Side-chain swaps in a minibinder for a Parcubacteria Clp R domain

The site on this Clp R domain-containing protein from the Parcubacteria group posed a problem of mixed chemistry. Its helices presented a broad surface of leucine, methionine and alanine, which a binder had to cover while accommodating the lysines, glutamates and glutamines around it. The binder was a 69-residue design with three helices. All structures and changes in binding were computed, and none was measured in the lab.

Target sequence: MFKLFSKKSSPSVTKTLSWDPTASQALEKALSQAPVPSALKGTVRKQLTKAAENQARLVDHDTVTAEDLMQGLLAKMPANLRSKIEQAAQKGPAGMKDLEDELRQK

Starting binder sequence: NEEEEEAEERAVRMIVLLPLLIIKESNGNIGRGVLAFVVILMADDDDDEEEAEEAIKEVEEYIKKAENQ

Co-folded model of the target and the binder:
């Protein structure tokens, strides 16, 4: 009889965290829009998932949020890239779109 | 819920912008920019050092084949 739930304290070893639907949708949309070949999308998805979960664990979240995904990724970036993204973000959604449009032009 | 929708949009734009910035620093070379992005993503993981080196090598060979044809 296993009504005794002492085994419920499973180690936080291999189970992935729960994900907000918002975070999952952001990850998939970004993969579809990013300039990453299909062959590498699996690798990029895996690494972004790891970064987001590491960030969520660091801030003691049970569920990965879109902000955890963002912050986890930024934490891996060199400071100059972080600064450029943060500067654009301070201008609001229009600022980030303007930067994206500039970068996509040849 | 407006705050969740704004957070989603910010995350999407940022994830798209990072590889674009790296591609620009690679003189518009998409293959090298994407490689650099993947390397940066894999650099934090101590278990990935050997795997990252192999992955980088495979991707570089794939890109060189495409460029040399």
């Amino acid at each position: 009889m296993f009504k005794l739930f002492s085994k419920k304290s499973s180690p936080s070893v291999t189970k992935t965290l729960s994900w907000d639907p918002t975070a999952s949708q952001a990850l998939e949309k970004a993969l579809s829009q990013a300039p990453v070949p299909s062959a590498l999308k699996g690798t990029v998805r895996k690494q972004l998932t790891k970064a987001a979960e590491n960030q969520a664990r660091l801030v003691d979240h049970d569920t990965v949020t879109a902000e955890d995904l963002m912050q986890g990724l930024l934490a891996k970036m060199p400071a100059n890239l972080r600064s450029k993204i943060e500067q654009a973000a301070q201008k609001g959604p229009a600022g980030m779109k303007d930067l994206e449009d500039e970068l996509r032009q040849k | 819920n407006e705050e969740e929708e704004e957070a989603e949009e910010r995350a999407v734009r940022m994830i798209v912008l990072l590889p674009l910035l790296i591609i620009k620093e690679s003189n518009g070379n998409i293959g090298r920019g994407v490689l650099a992005f993947v390397v940066i993503l894999m650099a934090d993981d101590d278990d990935d050092e050997e795997e990252a080196e192999e992955a980088i090598k495979e991707v570089e060979e794939y890109i060189k084949k495409a460029e040399n044809q």

Each mutant was made from the template, meaning the best design up to that point, and compared with it. Swaps always refer to binder residues.

On the matter of Glu58Lys, in helix 3, predicted binding was essentially unaffected. The glutamate had no steady partner, whereas the lysine lay against target Leu40. That contact apparently added little, and the template kept Glu58.

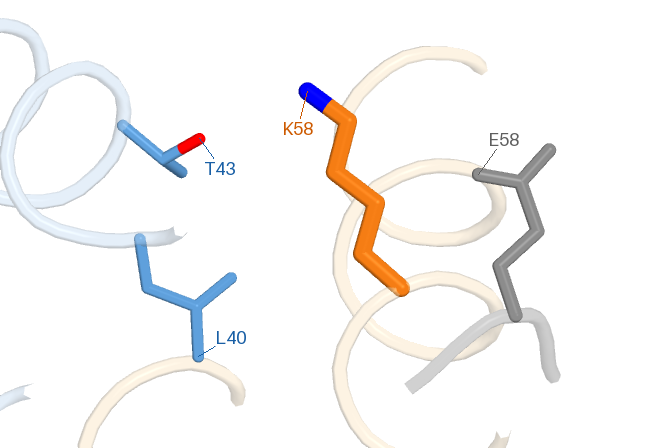
Glu58Lys near target Leu40 and Thr43, with the old side chain gray, the new one orange and target residues blue, as in all close-ups. These views use one predicted model apiece and draw its polar contacts as dashes; the description keeps to bonds found in a majority of the models.

For the Glu51Asp mutant, also in helix 3, the predicted strength of binding persisted. Neither acid made steady contact with the target, so shortening the side chain had little to disturb. The template was unchanged.

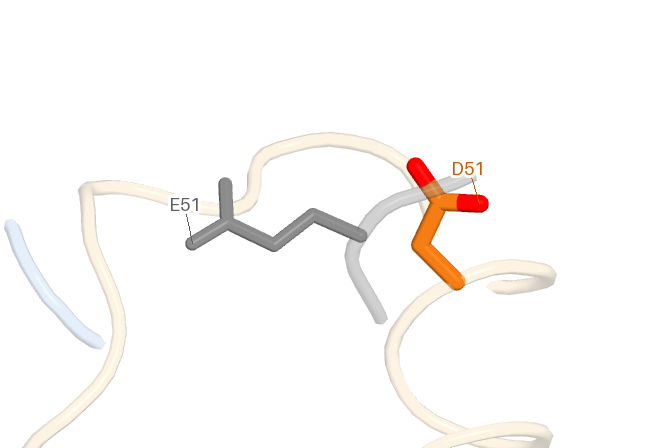
Glu51Asp, with the old binder laid onto the new pose and no target residue close enough to draw.

Met14Arg in helix 1 and Val59Ala in helix 3 together rendered the binder far less sticky in the prediction. Met14 had sat among target Met70, Leu73, Leu74 and Ile85, and Val59 against target Leu40. The mutant could not be placed reliably and was dropped. Burying a charge among nonpolar side chains was a likely cause, though the smaller alanine may have contributed.

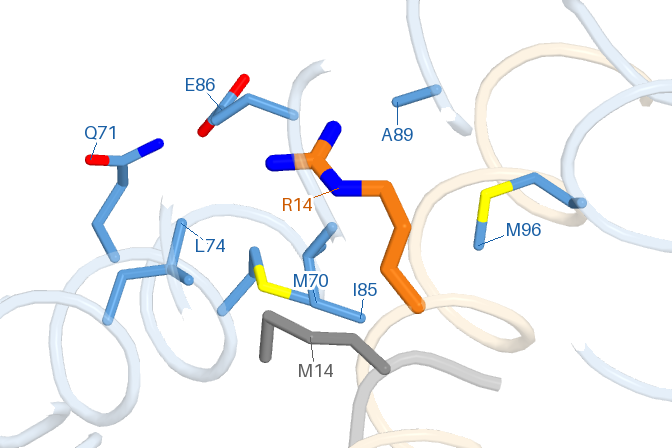
Met14Arg with nearby target residues, including Met70, Leu74 and Ile85.

Ala7Val, Arg13Tyr, Ile15His and Leu21Tyr, all in helix 1, greatly weakened predicted binding. Ala7 had only grazed the target, but Arg13 had formed a salt bridge with target Glu100. Ile15 had touched target Ala30, Leu69 and Leu73, and Leu21 had nestled among target Leu81, Lys84, Ile85 and Leu103. The swaps removed a charge pair and put polar rings into greasy sites, any of which could have hurt. No dependable bound structure emerged, and the set was discarded.

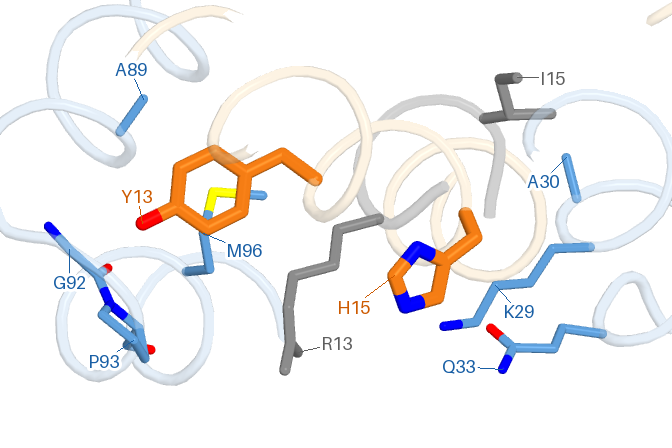
Arg13Tyr and Ile15His with target residues including Ala30, Gln33 and Met96.

Asp48Pro, in the loop before helix 3, basically pushed predicted binding nowhere. The aspartate had brushed target Gln47 and Lys50, while the proline had no steady contact. Binder Glu49 gained a salt bridge to target Lys46 without evident benefit, and the template stayed.

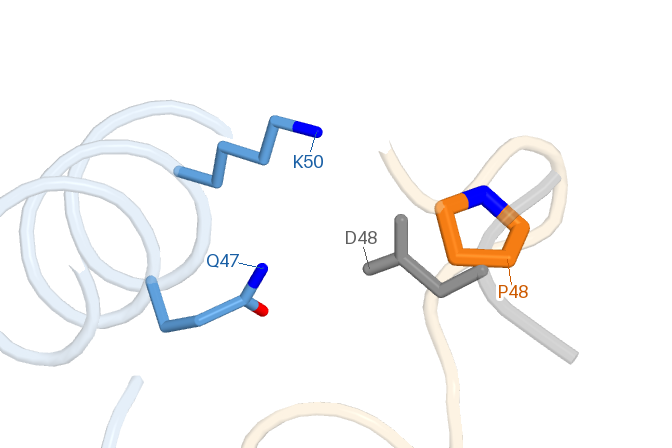
Asp48Pro beside target Gln47 and Lys50.

With Val16Ile in helix 1 and Met42Thr in helix 2, predicted binding improved. Ile16 kept the valine's contacts with target Ala30 and Gln33 but lost Ala34, and Thr42 touched target Gln47 as the methionine had. Elsewhere, binder Phe37 reached target Leu73, binder Leu41 reached target Leu48, and binder Glu51 paired with target Lys50. This suggested a closer seating of helix 2, although neither swap could be credited alone. Both entered the template.

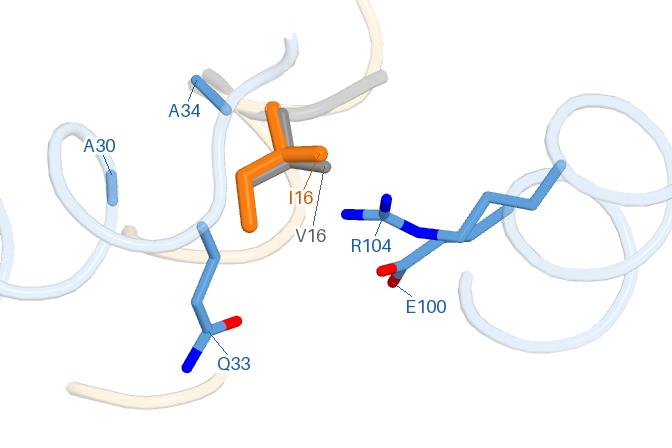
Val16Ile with target Ala30, Gln33, Ala34, Glu100 and Arg104.

For the Ile40Tyr mutant, in helix 2, the predicted strength of binding grew. The tyrosine retained the isoleucine's contacts with target Met77 and Pro78 and extended to Leu81. The broad ring probably covered more nonpolar surface, outweighing the loss of a backbone hydrogen bond between binder Leu41 and target Lys76. Tyr40 was carried forward.

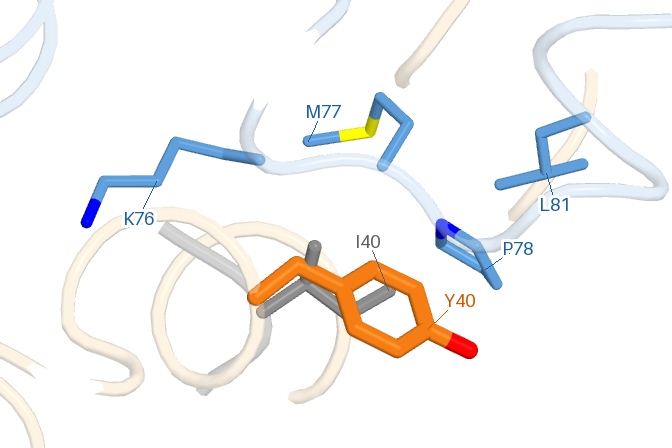
Ile40Tyr against target Lys76, Met77, Pro78 and Leu81.

Leu41Arg in helix 2 and Tyr62Trp in helix 3 made the modelled binder much less sticky. Leu41 had rested on target Gln47, Leu48 and Met77, and Tyr62 on target Pro37, Ala39 and Leu40. The mutant's position on the target was uncertain. The arginine may have forced charge into a largely nonpolar contact, or the tryptophan may have been too bulky. Neither was kept.

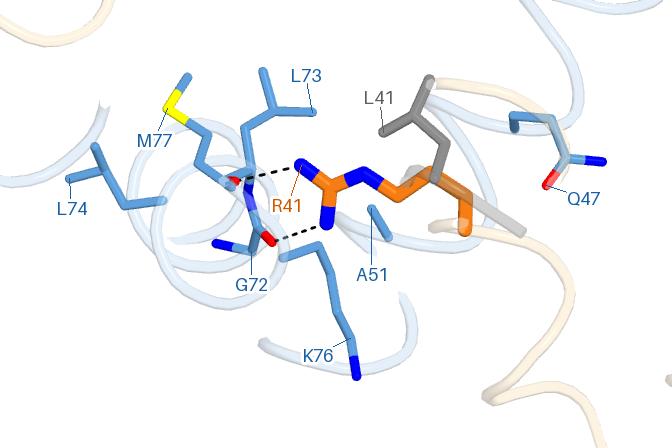
Leu41Arg with target residues including Gln47, Leu73, Lys76 and Met77.

Leu18Asn in helix 1 and Phe37Gln in helix 2 sharply weakened predicted binding. Both original residues had touched target Leu73 and Met77, with Leu18 also reaching target Ile85 and Phe37 reaching target Val44. No convincing complex was predicted, possibly because this shared patch offered amides few hydrogen-bond partners to replace water. The template stood.

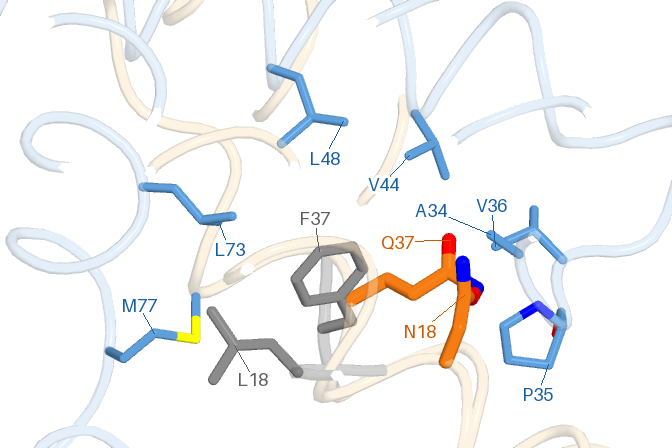
Leu18Asn and Phe37Gln, laid onto the earlier design's pose, with target residues including Val44, Leu73 and Met77.

Pro19Ile, in helix 1, pushed predicted binding upward. The proline had touched target Pro35, and the isoleucine touched Val36 instead. Binder Ile30 picked up target Pro35 and binder Phe37 gained target Leu48. Binder Tyr40 lost target Leu81, however, and the salt bridge from binder Glu25 to target Lys84 disappeared. Isoleucine suited this nonpolar target loop and, unlike proline, could donate a backbone hydrogen bond within its helix, so the gain may have been partly structural. It joined the template.

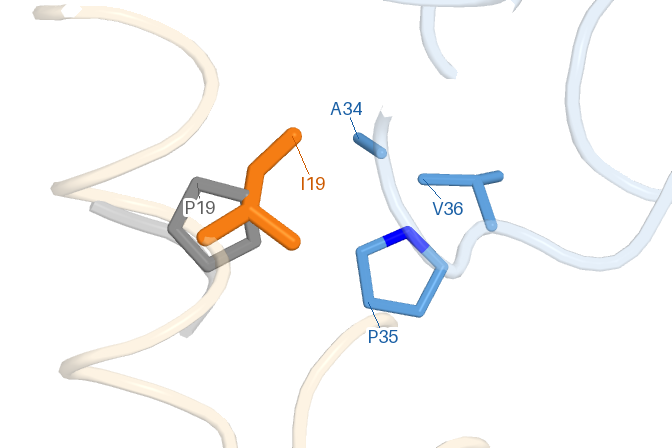
Pro19Ile beside target Ala34, Pro35 and Val36.

When Ala11Gly, Leu21Phe, Tyr40Phe and Glu51Asp were combined, predicted binding suffered badly. Gly11 only skimmed target Met70, which the alanine had leaned on. Phe21 kept target Leu81 and Leu103 but traded Lys84 and Ile85 for Pro78 and Asn80. Phe40 stayed on target Met77 and Pro78, while Asp51 touched target Lys50 without the former salt bridge. Binder Leu17 and Leu18 also lost nonpolar contacts, suggesting that helix 1 had shifted, perhaps through the flexible glycine or the larger ring at 21. No single swap could be blamed, and all were dropped.

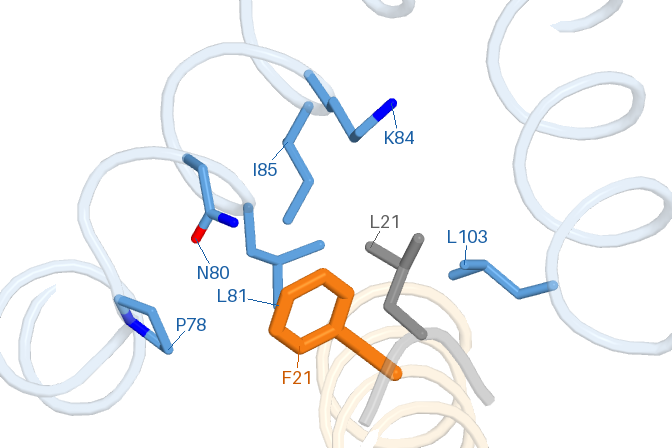
Leu21Phe among target Pro78, Asn80, Leu81, Lys84, Ile85 and Leu103.

For Arg10Met, in helix 1, the expected strength of binding held about level. The arginine had touched target Met70, and the methionine added Ala89, Gly92, Pro93 and Met96, while binder Leu21 lost target Ile85. The wider nonpolar contact brought no net gain, so Arg10 remained.

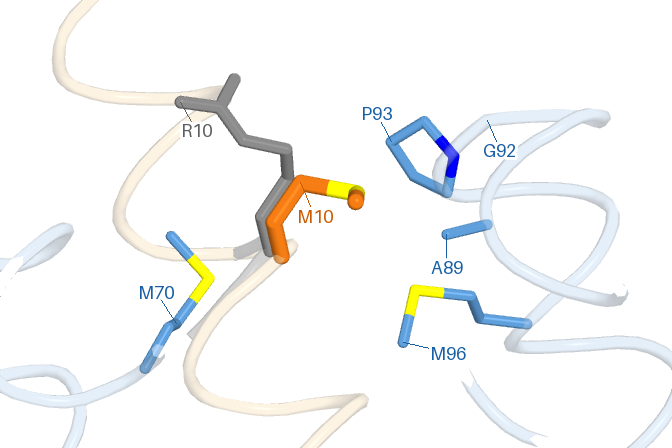
Arg10Met with target Met70, Ala89, Gly92, Pro93 and Met96.

Leu18Gly left the modelled binder about as sticky as before. The leucine had lain against target Leu73, Met77 and Ile85, whereas the glycine hardly reached the latter pair. Binder Ile22 moved onto target Met77, perhaps compensating, but the contacts did not fully explain the tolerance. The earlier loss with Leu18Asn and Phe37Gln therefore probably reflected an added amide or the missing phenylalanine more than the missing leucine. The template kept Leu18.

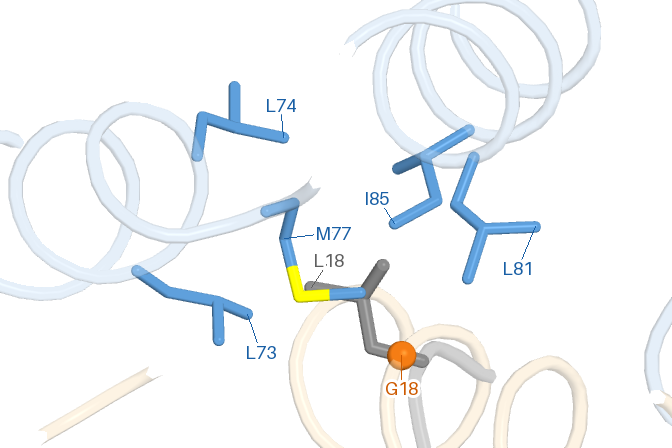
Leu18Gly with target Leu73, Leu74, Met77, Leu81 and Ile85.

Glu3Ala and Ile22His, both in helix 1, weakened predicted binding. Position 3 had no steady target contact in either form. Ile22 had rested on target Leu81, which the more polar histidine scarcely met. Binder Ala11 also lost target Met70, and binder Glu25 lost a hydrogen bond to target Asn80. The histidine was the likelier cause, though it was not tested alone, and both swaps were set aside.

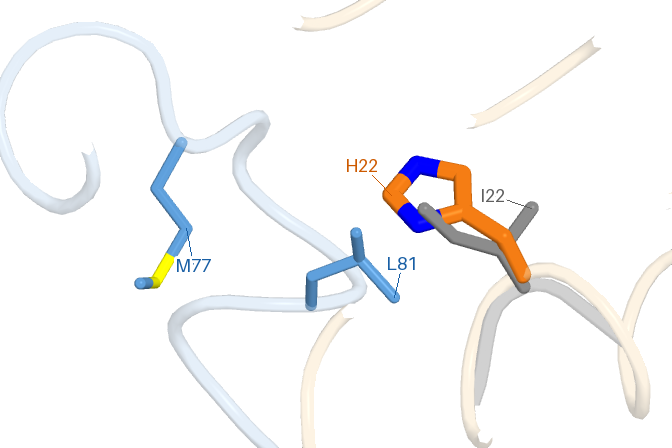
Ile22His near target Met77 and Leu81.

Val12Ala in helix 1, with Ile30Pro, Val34Ile and Tyr40Leu in helix 2, basically did not move predicted binding. Ala12 kept target Ala26 and Lys29 but lost Ala30, and Pro30 kept target Pro37 but lost Pro35. Ile34 added target Val36 to its contact with target Leu40. Leu40 of the binder covered target Met77 and Pro78 as the tyrosine had, so a ring was apparently dispensable in this combination. Gains and losses may have cancelled, and the template was retained.

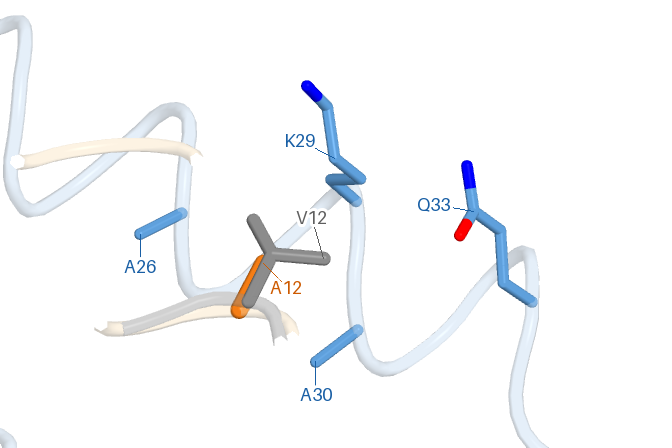
Val12Ala with target Ala26, Lys29, Ala30 and Gln33.

With Lys24Glu, Gly31Leu, Asp45Gln and Glu51Asp together, predicted binding improved. At the end of helix 1, Lys24 had barely reached target Leu103, whereas Glu24 lay against it and formed a salt bridge with target Lys106. In helix 2, Leu31 met target Pro37, where glycine had made no steady contact. In the following loop, Asp45 had only grazed target Lys50, but Gln45 hydrogen-bonded to both Gln47 and Lys50. Asp51 kept the salt bridge to target Lys50, added one to Lys46 and hydrogen-bonded to Gln47. Better matching of the polar rim plausibly helped, although Glu51Asp alone had been neutral in an earlier template. All four swaps were kept.

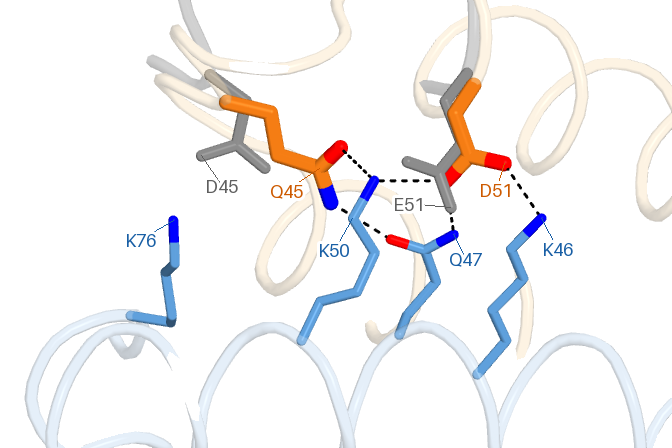
Glu51Asp and Asp45Gln with target Lys46, Gln47, Lys50 and Lys76.

That mutant was the best overall, with a confidently modelled interface and far better predicted binding than the start. It carried Val16Ile, Pro19Ile, Lys24Glu, Gly31Leu, Ile40Tyr, Met42Thr, Asp45Gln and Glu51Asp.

Final binder sequence: NEEEEEAEERAVRMIILLILLIIEESNGNILRGVLAFVVYLTADQDDDEEDAEEAIKEVEEYIKKAENQ

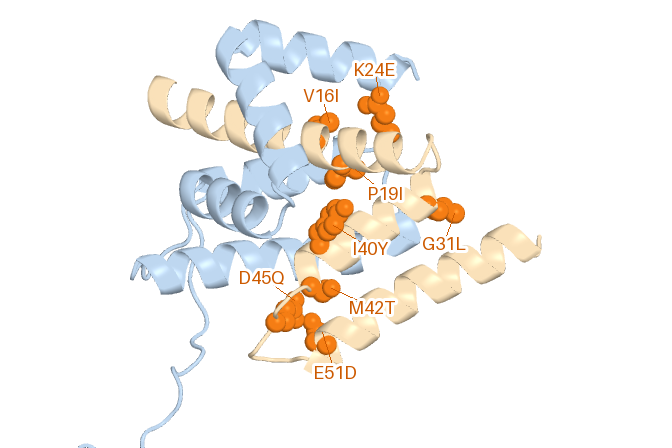
The final complex, with the target pale blue, the binder pale orange and side chains differing from the start as orange spheres.

The predictions favored a nonpolar face on binder helix 1, with Met14, Ile15, Leu17, Leu21 and Ile22 covering the target surface around Met70, Leu73, Leu81, Ile85 and Leu103. Binder Phe37 and Leu41 extended that cover from helix 2. The clearest single gains came from isoleucine in place of proline at binder position 19 and tyrosine in place of isoleucine at 40. Positions 10 and 18 were more forgiving than their contacts implied.

At the rim, the predictions favored complementary polar groups: binder Arg13 facing target Glu100, binder Glu24 facing target Lys106, and binder Gln45 and Asp51 facing target Lys46, Gln47 and Lys50. They disfavored mutants that put charged or polar side chains at binder positions 14, 15, 22, 37 or 41, or bulky rings at 21, although each such swap was tested only alongside others.